The surface in question was a patch of Helicobacter pylori thiol peroxidase where a helix runs into a loop and then a strand, with another loop lying alongside. It offered a binder exposed backbone, a phenylalanine and a mixture of acidic and basic side chains.

Target sequence: MQKVTFKEETYQLEGKALKVGDKAPDVKLVNGDLQEVNLLKQGVRFQVVSALPSLTGSVCLLQAKHFNEQAGKLPSVSFSVISMDLPFSQGQICGAEGIKDLRILSDFRYKAFGENYGVLLGKGSLQGLLARSVFVLDDKGVVIYKEIVQNILEEPNYEALLKVLK

The binder was a nanobody, starting from this sequence: EVQLVESGGGLVQPGGSLRLSCAASGFFFGFHVMYWVRQAPGKGLEWVSEINGNGDKTKYADSVEGRFTISRDNAKNTLYLQMNSLRPEDTAVYYCAKNDRYYPGRQSIIKSRGQGTLVTVSS

The predicted pose of the binder on its target:
């Protein structure tokens, strides 16, 4: 059972937890132009799939900027960032900050990512948002790396992530 | 439907200037990083310039920095490229492209660009 913290609150994660070795589920998400798309991509060496609570938070934006820089350096790797933000909010923030090398996707409509990746935050002030998490999928869509960031206010382990992508 | 329509190309002498325009529709223009890319005869696509959604952050390829200026008018959904001090090696078809969050980076300029406008720099 995975728990995460935000300030003085502890959250249970809801949904179907994935493990390293599992085939990652495909889900429908919404892009910044309100189009529905599938999460899983074909023809990439690795796919980094990362959820976070909201791009409006300072730690979330730092993570997105870091991933945007890494995606620009790693053309064989697809980076996707998922949150419950409305696509309008995601688009406005990414446009203003020049985020261009990531897929930015919203789980607001069907909530399928939170359910099928087991990162939906349970009861508390952040209920219904997504826990900060990083999954890496291989070219067959199999999970080869998983991080659930225990303190939501901290960035993920970028060093460990980059070692997997080599 | 996303549409990007470039215009303003033509024949110009070395040292001359042109202003390219790109009319955009079918998406939230101000939410996207926009690009100019070009393809010289027999060459691959070359990234030329980019501009953030607000228009206040720009980047240029070394080969055009100081000569080209990218800008946007979000009220008119229009992207611009002011090209000054043109050289024969600037001859290319110029495309505007939008970033695509499903096909980000290099794939955006392949998947989400217009039909292009030809610029020929020749005496």
């Amino acid at each position: 059972m995975q728990k995460v913290t935000f300030k003085e609150e502890t959250y249970q994660l809801e949904g179907k937890a994935l493990k390293v070795g599992d085939k990652a589920p495909d889900v429908k998400l919404v892009n910044g132009d309100l189009q529905e798309v599938n999460l899983l991509k074909q023809g990439v060496r690795f796919q980094v799939v990362s959820a976070l609570p909201s791009l409006t938070g300072s730690v979330c934006l730092l993570q997105a900027k870091h991933f945007n820089e890494q995606a620009g350096k790693l053309p064989s790797v697809s980076f996707s960032v998922i949150s419950m933000d409305l696509p309008f909010s995601q688009g406005q923030i990414c446009g203003a900050e020049g985020i261009k090398d990531l897929r930015i996707l919203s789980d607001f409509r069907y909530k399928a990512f939170g359910e099928n990746y087991g990162v939906l935050l349970g009861k508390g002030s952040l209920q219904g948002l997504l826990a900060r998490s990083v999954f890496v999928l291989d070219d067959k869509g199999v999970v080869i790396y998983k991080e659930i960031v225990q303190n939501i206010l901290e960035e993920p382990n970028y060093e460990a992530l980059l070692k997997v992508l080599k | 439907e996303v549409q990007l329509v470039e215009s303003g190309g033509g024949l110009v002498q070395p040292g001359g200037s042109l202003r390219l325009s790109c009319a955009a529709s079918g998406f939230f223009f101000g939410f996207h990083v926009m690009y100019w890319v070009r393809q010289a005869p027999g060459k691959g696509l070359e990234w030329v310039s980019e501009i953030n959604g607000n228009g206040d952050k720009t980047k240029y390829a070394d080969s055009v920095e100081g000569r080209f200026t990218i800008s946007r008018d979000n009220a008119k959904n229009t992207l611009y490229l002011q090209m000054n001090s043109l050289r024969p090696e600037d001859t290319a078809v110029y495309y505007c492209a939008k970033n695509d969050r499903y096909y980000p980076g290099r794939q955006s300029i392949i998947k989400s660009r217009g039909q292009g406008t030809l610029v020929t720099v020749s005496s």

Each candidate was made by mutating the best design so far. All structures and outcomes here were computed, with no binding experiment behind them. Residues are numbered sequentially along each chain, not by an antibody scheme, and CDR1, CDR2 and CDR3 are the nanobody's binding loops.

## Candidate 1: Arg101

Mutating arginine 101 to glutamine in CDR3 made predicted affinity far higher, and the mutation was kept. The starting nanobody could not be placed on the target with confidence. Now its Gln101 lay against target Leu102 and Arg103 and hydrogen-bonded to the backbone of target Ile104. Removing a positive charge beside the target's Lys100 and Arg103 plausibly helped the loop settle.

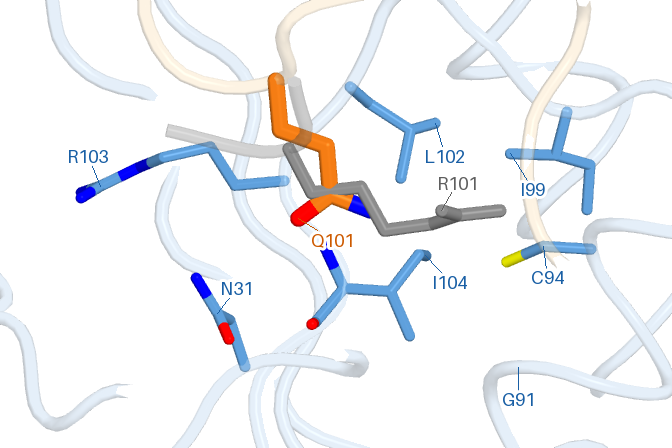
Arginine 101 (gray) to glutamine (orange), with target residues including Leu102, Arg103 and Ile104 in blue. Here and below, any dashes link polar atoms that lie close in one sampled model; the description keeps to bonds found in a majority of the models.

## Candidate 2: Gln101

Changing glutamine 101 to asparagine left predicted affinity about the same, so glutamine stayed. The shorter amide still touched target Arg103 but no longer reached Leu102 or Ile104, and binder Asn52 and Asn99 lost hydrogen bonds to the target backbone. Glutamine's particular contacts appeared dispensable.

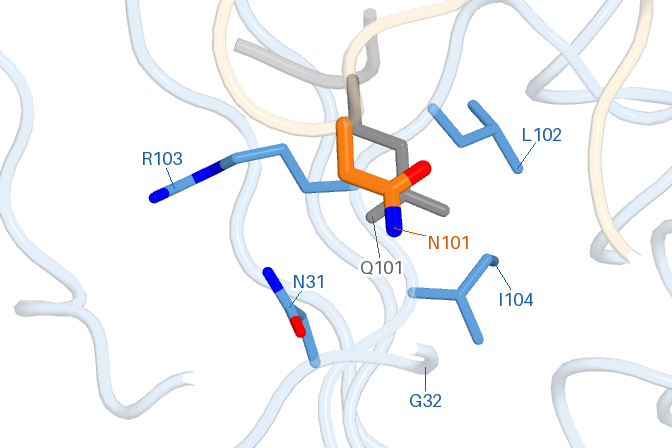
Glutamine 101 to asparagine, beside target Leu102, Arg103 and Ile104.

## Candidate 3: Tyr102

With tyrosine 102 to aspartate, predicted affinity was higher, giving a new best design so far. The tyrosine had rested against target Lys41. Aspartate gave up that packing, kept the backbone hydrogen bond to Lys41 and formed a salt bridge with target Arg103. An acid probably suited this basic corner better than an aromatic ring.

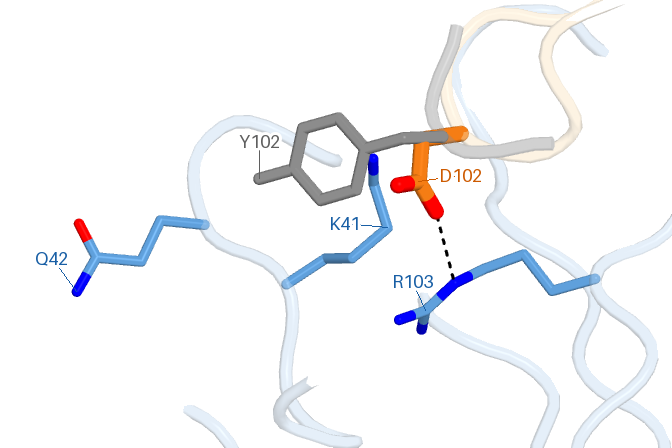
Tyrosine 102 to aspartate, with target Lys41, Gln42 and Arg103.

## Candidate 4: Phe31 and Gly105

Phenylalanine 31 to glutamine and glycine 105 to lysine together made little difference to predicted affinity, and neither was kept. In CDR1, Gln31 exchanged the ring's contacts with target Phe88 and Gln92 for a hydrogen bond to the backbone of target Gly32. In CDR3, Lys105 lost glycine's backbone bond to target Asp101 and put a positive charge near target Lys100. Gains and losses may have cancelled.

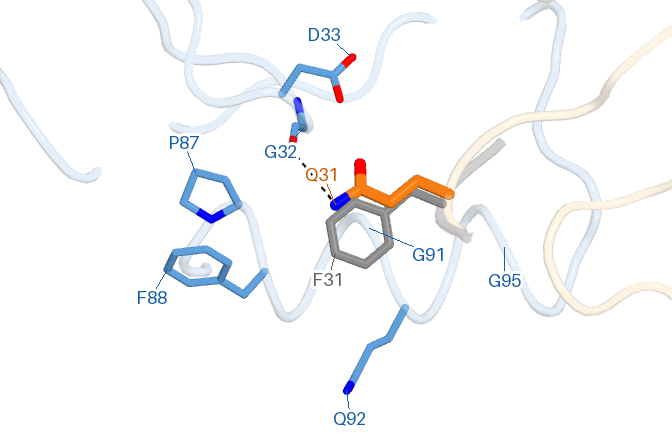
Phenylalanine 31 to glutamine, near target Gly32, Phe88, Gly91 and Gln92.

## Candidate 5: Asn54

Asparagine 54 to glycine, in CDR2, gave slightly lower predicted affinity and was dropped. The backbone-to-backbone hydrogen bond with target Gly95 survived, but no side chain remained to lean on target Ala96. Binder Asn52 also lost its bond to Gly95, suggesting a looser fit at the end of the helix.

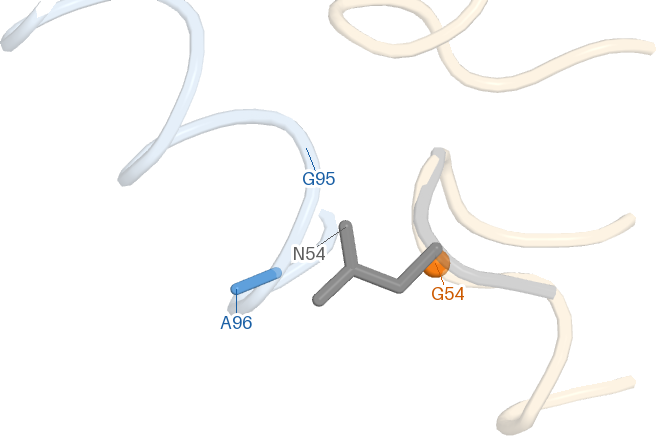
Asparagine 54 to glycine, next to target Gly95 and Ala96.

## Candidate 6: Lys98

Trimming lysine 98 to alanine left predicted affinity essentially unchanged, and lysine remained. It had only grazed target Asp33, and alanine made no lasting contact. A few neighboring contacts shifted or disappeared, but the lysine itself seemed to contribute little.

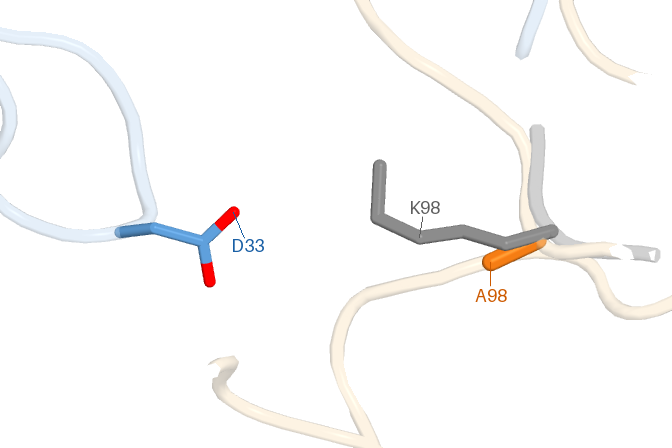
Lysine 98 to alanine, with target Asp33.

## Candidate 7: Lys57

After the mutation of lysine 57 to histidine, predicted affinity held level, so the best design so far stood. A salt bridge from CDR2 to target Glu97 gave way to a faint contact with target Ala96, while binder Gln101 gained contacts with target Ile99 and Ile104. Either the bridge was worth little or those gains offset it.

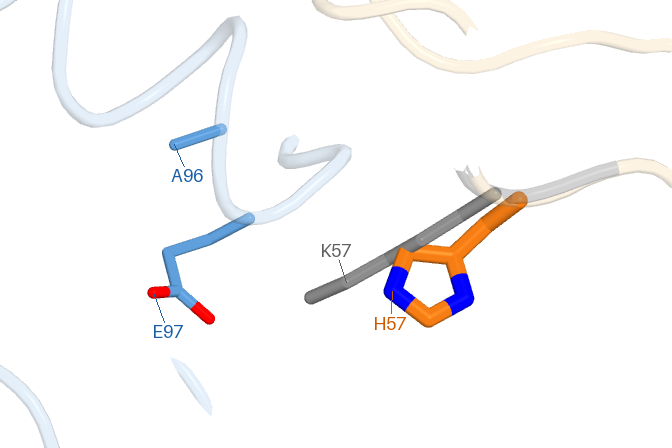
Lysine 57 to histidine, beside target Ala96 and Glu97.

## Candidate 8: Asn99 and Gln107

Asparagine 99 to aspartate came with glutamine 107 to glutamate. Predicted affinity was higher, and both were carried forward. Binder Asp99 stayed against target Lys100, though without asparagine's hydrogen bond to its backbone, while position 107 had no stable target contact before or after. Binder Gln101 gained packing with target Lys100 and a bond to the backbone of target Ile99. A more negative CDR3 may have complemented the basic residues opposite, but neither mutation could be credited alone.

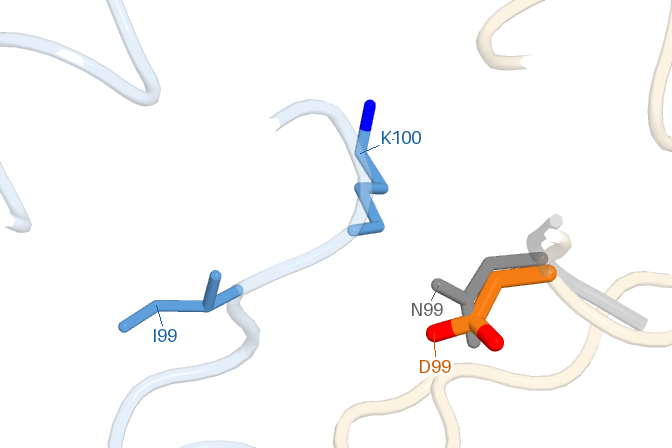
Asparagine 99 to aspartate, with target Ile99 and Lys100.

## Candidate 9: Gly30

Glycine 30 to serine had no appreciable effect on predicted affinity and was not adopted. Both residues merely brushed target Gly95, so the added hydroxyl apparently found nothing useful to do.

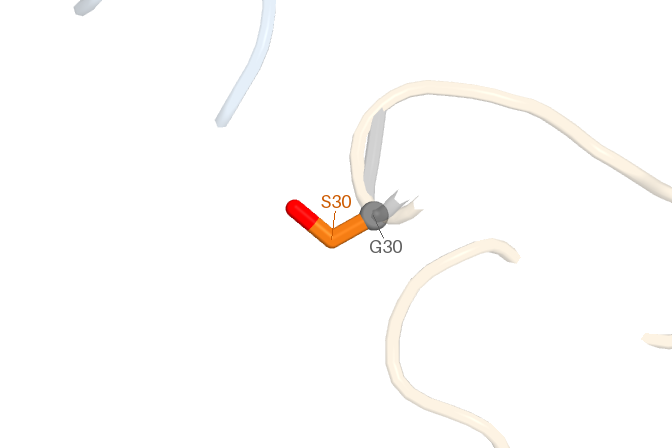
Glycine 30 to serine, with no target residue near enough to draw.

## Candidate 10: Gln101

Cutting glutamine 101 to glycine left predicted affinity roughly where it was, and glutamine was retained. Hydrogen bonds to the backbone of target Ile99, Leu102 and Ile104 vanished, leaving only glancing contacts, while binder Lys57 gained a bond to the backbone of target Ala96. Since asparagine and glycine both served, the first candidate's gain probably owed more to losing arginine than to acquiring glutamine.

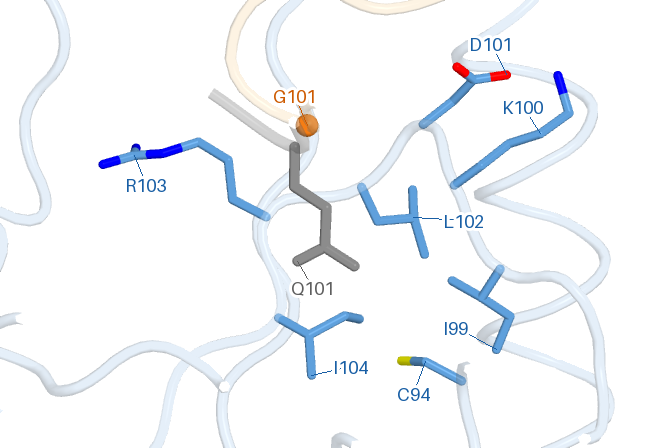
Glutamine 101 to glycine, along the target stretch from Ile99 to Ile104.

## Candidate 11: Phe28 and Phe31

Phenylalanine 28 to lysine, combined with phenylalanine 31 to serine, sent predicted affinity far lower, and the pair was discarded. Binder Phe28 had covered target Asp33, Leu34 and Phe88, and binder Phe31 had covered target Phe88, Gly91 and Gln92. Without these rings, the nanobody had no reliably modelled position. Their packing likely anchored CDR1, although each mutation's share of the loss was unknown.

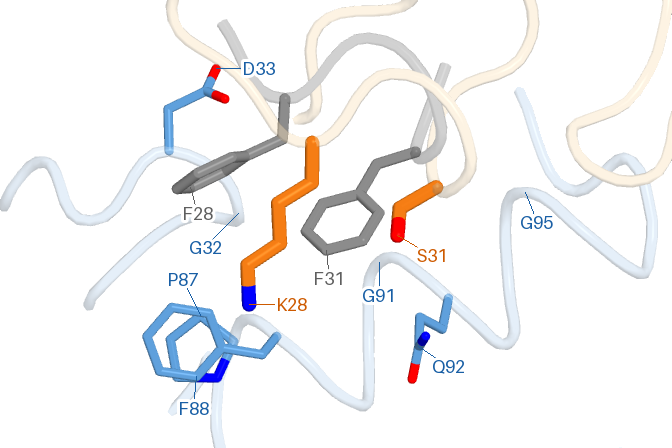
Phenylalanine 28 to lysine and phenylalanine 31 to serine, with target Asp33, Phe88, Gly91 and Gln92.

## Candidate 12: Phe28

On its own, phenylalanine 28 to arginine lowered predicted affinity, so the ring stayed. Arginine preserved the backbone hydrogen bond to target Asp33 and still met target Phe88, but lost target Leu34. Farther away, binder Lys57 lost its salt bridge. A charged side chain was presumably a poorer partner for leucine than a nonpolar ring.

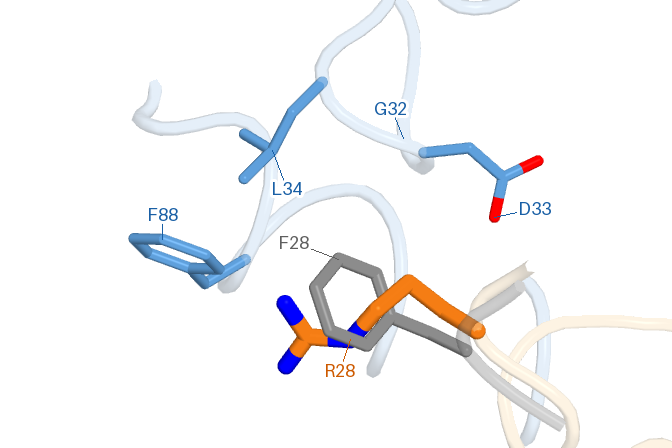
Phenylalanine 28 to arginine, near target Asp33, Leu34 and Phe88.

## Candidate 13: Phe31

Phenylalanine 31 to tyrosine nudged predicted affinity slightly higher, and this became the best design so far. The ring remained on target Gly91 and Gln92 but touched target Gly32 instead of Phe88. Its polar tip may have suited that loop's exposed backbone, though no new hydrogen bond appeared.

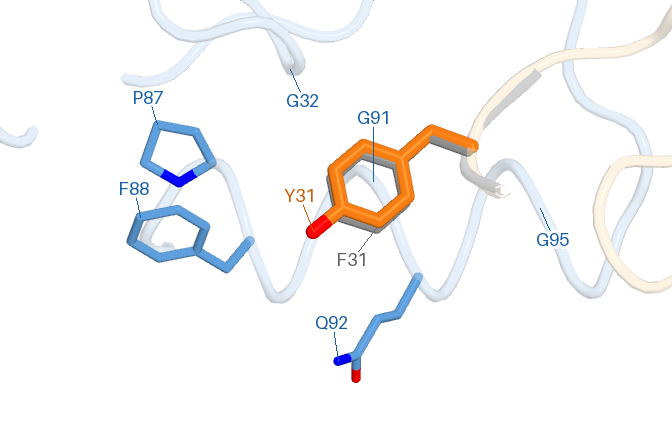
Phenylalanine 31 to tyrosine, among target Gly32, Phe88, Gly91 and Gln92.

## Candidate 14: Phe28

For phenylalanine 28 to tyrosine, predicted affinity was about the same, and phenylalanine was kept. Both residues lay against target Asp33 and Leu34 and made the same backbone hydrogen bond to Asp33. The ring seemed to be what counted, with or without a hydroxyl.

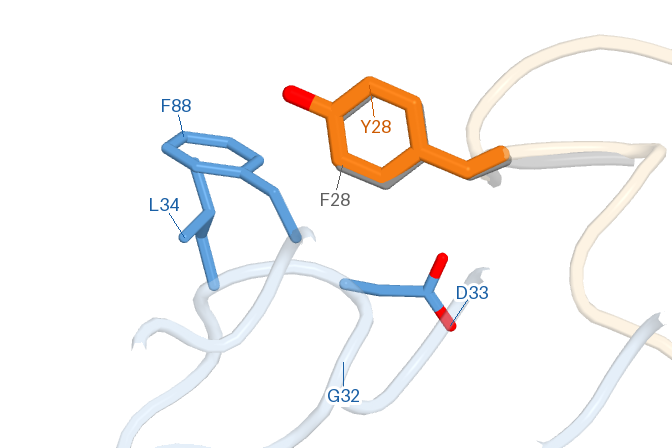
Phenylalanine 28 to tyrosine, beside target Asp33 and Leu34.

## Candidate 15: Lys98

Mutating lysine 98 to tyrosine resulted in lower predicted affinity, and the candidate was set aside. Tyrosine lost lysine's light touch on target Asp33 and found no replacement. Elsewhere in CDR3, Gln101 lost contacts with target Lys100 and Leu102, and binder Asp102 lost its salt bridge to target Arg103. Because alanine had been tolerated, a bulky ring disturbing the loop was a likelier cause than the missing charge.

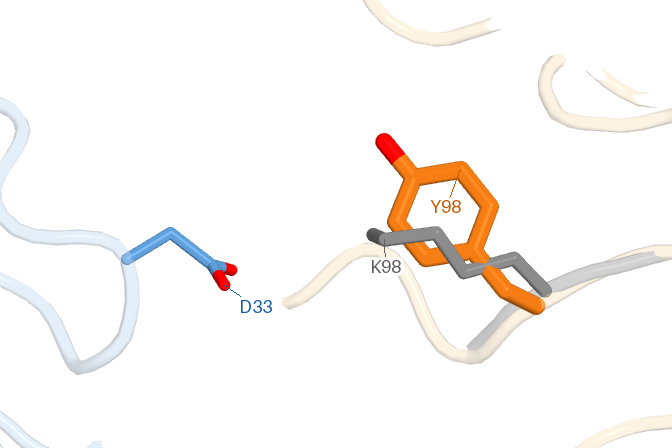
Lysine 98 to tyrosine, with target Asp33.

## Candidate 16: Tyr31 and Gln101

Tyrosine 31 to phenylalanine and glutamine 101 to arginine restored two starting residues. Predicted affinity was lower, and neither was retained. Binder Phe31 returned from target Gly32 to Phe88. Binder Arg101 reached target Cys94 and bonded to the backbone of Ile99 instead of Leu102 and Ile104, while binder Glu50 gained a salt bridge to target Lys100. However, the arginine also lay against the target's positive Lys100 and Arg103. Repulsion was a plausible cost, though both reversals may have contributed.

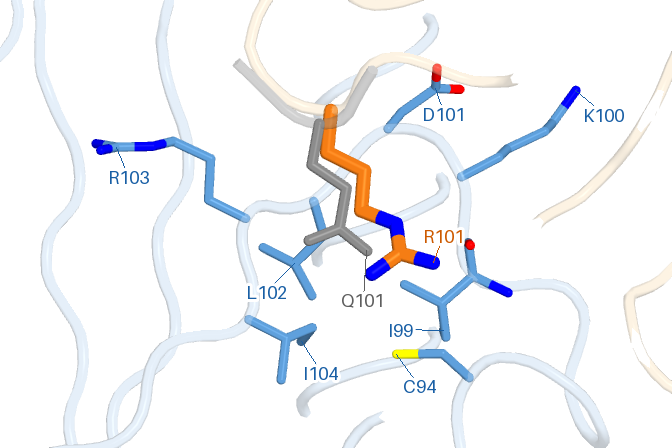
Glutamine 101 to arginine, with target Cys94 and Ile99 through Ile104.

## Candidate 17: Tyr31

Enlarging tyrosine 31 to tryptophan lowered predicted affinity, so tyrosine stayed. Tryptophan kept target Gly32 and Gly91 and reached Phe88, but let go of Gln92. Next door, binder His32 stopped packing against target Asp33. The larger ring may have fitted this shallow surface only at its neighbor's expense.

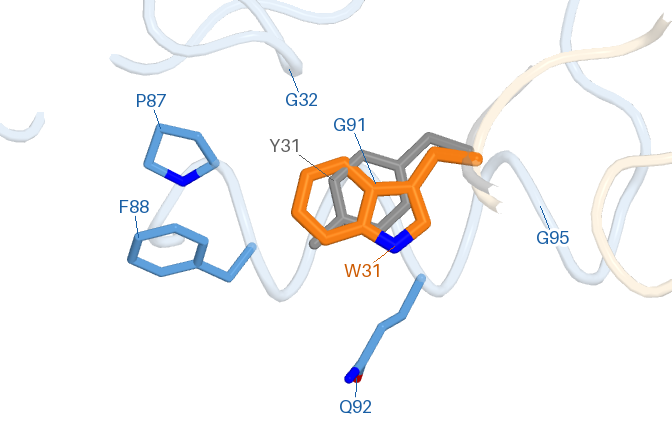
Tyrosine 31 to tryptophan, near target Gly32, Phe88, Gly91 and Gln92.

## Candidate 18: Lys57

With lysine 57 to tyrosine, predicted affinity was slightly lower, and the mutation was dropped. Lysine had paired with target Glu97 and bonded to the backbone of Ala96, whereas tyrosine held no consistent contact. Binder Asn52 and Asn54 also lost contacts with target Gly95. As histidine had shed the salt bridge without penalty, this wider loosening of CDR2 may better explain the dip.

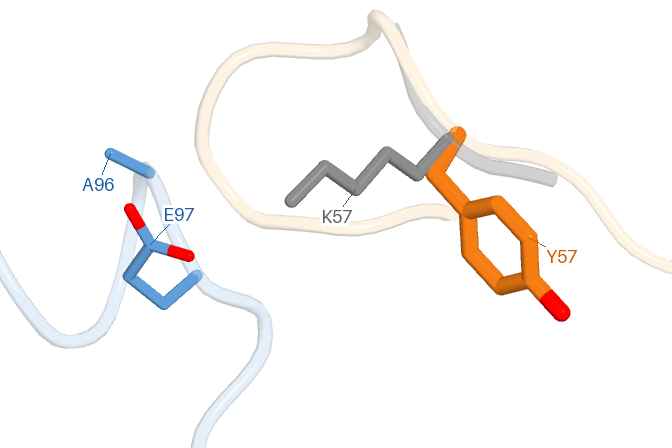
Lysine 57 to tyrosine, beside target Ala96 and Glu97.

## The resulting design

The best design overall was candidate 13, with a confidently modelled interface and far higher predicted affinity than the start. It carried phenylalanine 31 to tyrosine, asparagine 99 to aspartate, arginine 101 to glutamine, tyrosine 102 to aspartate and glutamine 107 to glutamate.

Final sequence: EVQLVESGGGLVQPGGSLRLSCAASGFFFGYHVMYWVRQAPGKGLEWVSEINGNGDKTKYADSVEGRFTISRDNAKNTLYLQMNSLRPEDTAVYYCAKDDQDYPGRESIIKSRGQGTLVTVSS

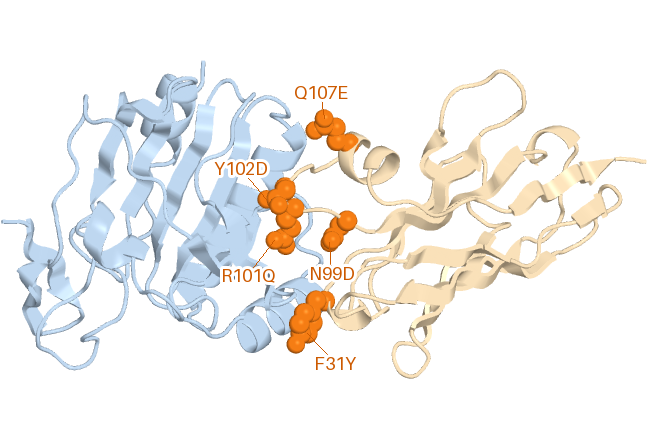
The whole final complex, with the target pale blue, the binder pale orange and side chains that differ from the start as orange spheres.

## What this target wanted from a binder

In CDR1, the predictions favored aromatic rings of moderate size: phenylalanine or tyrosine at position 28 against target Asp33 and Leu34, and tyrosine, narrowly, at 31 against target Gly32, Gly91 and Gln92. In CDR2, they favored keeping the polar Asn52, Asn54 and Lys57, which held the end of the target helix from Gly95 to Glu97.

In CDR3, they favored negative charge facing the target's basic residues: aspartate at binder position 102 to pair with target Arg103, and the acids at binder positions 99 and 107, which were only tested together. Binder position 101 accepted glutamine, asparagine or glycine, all uncharged. The binder changes the predictions argued against were arginine at 101 or 28, tryptophan at 31, tyrosine at 98 and, especially, replacing the rings at both 28 and 31 with polar side chains.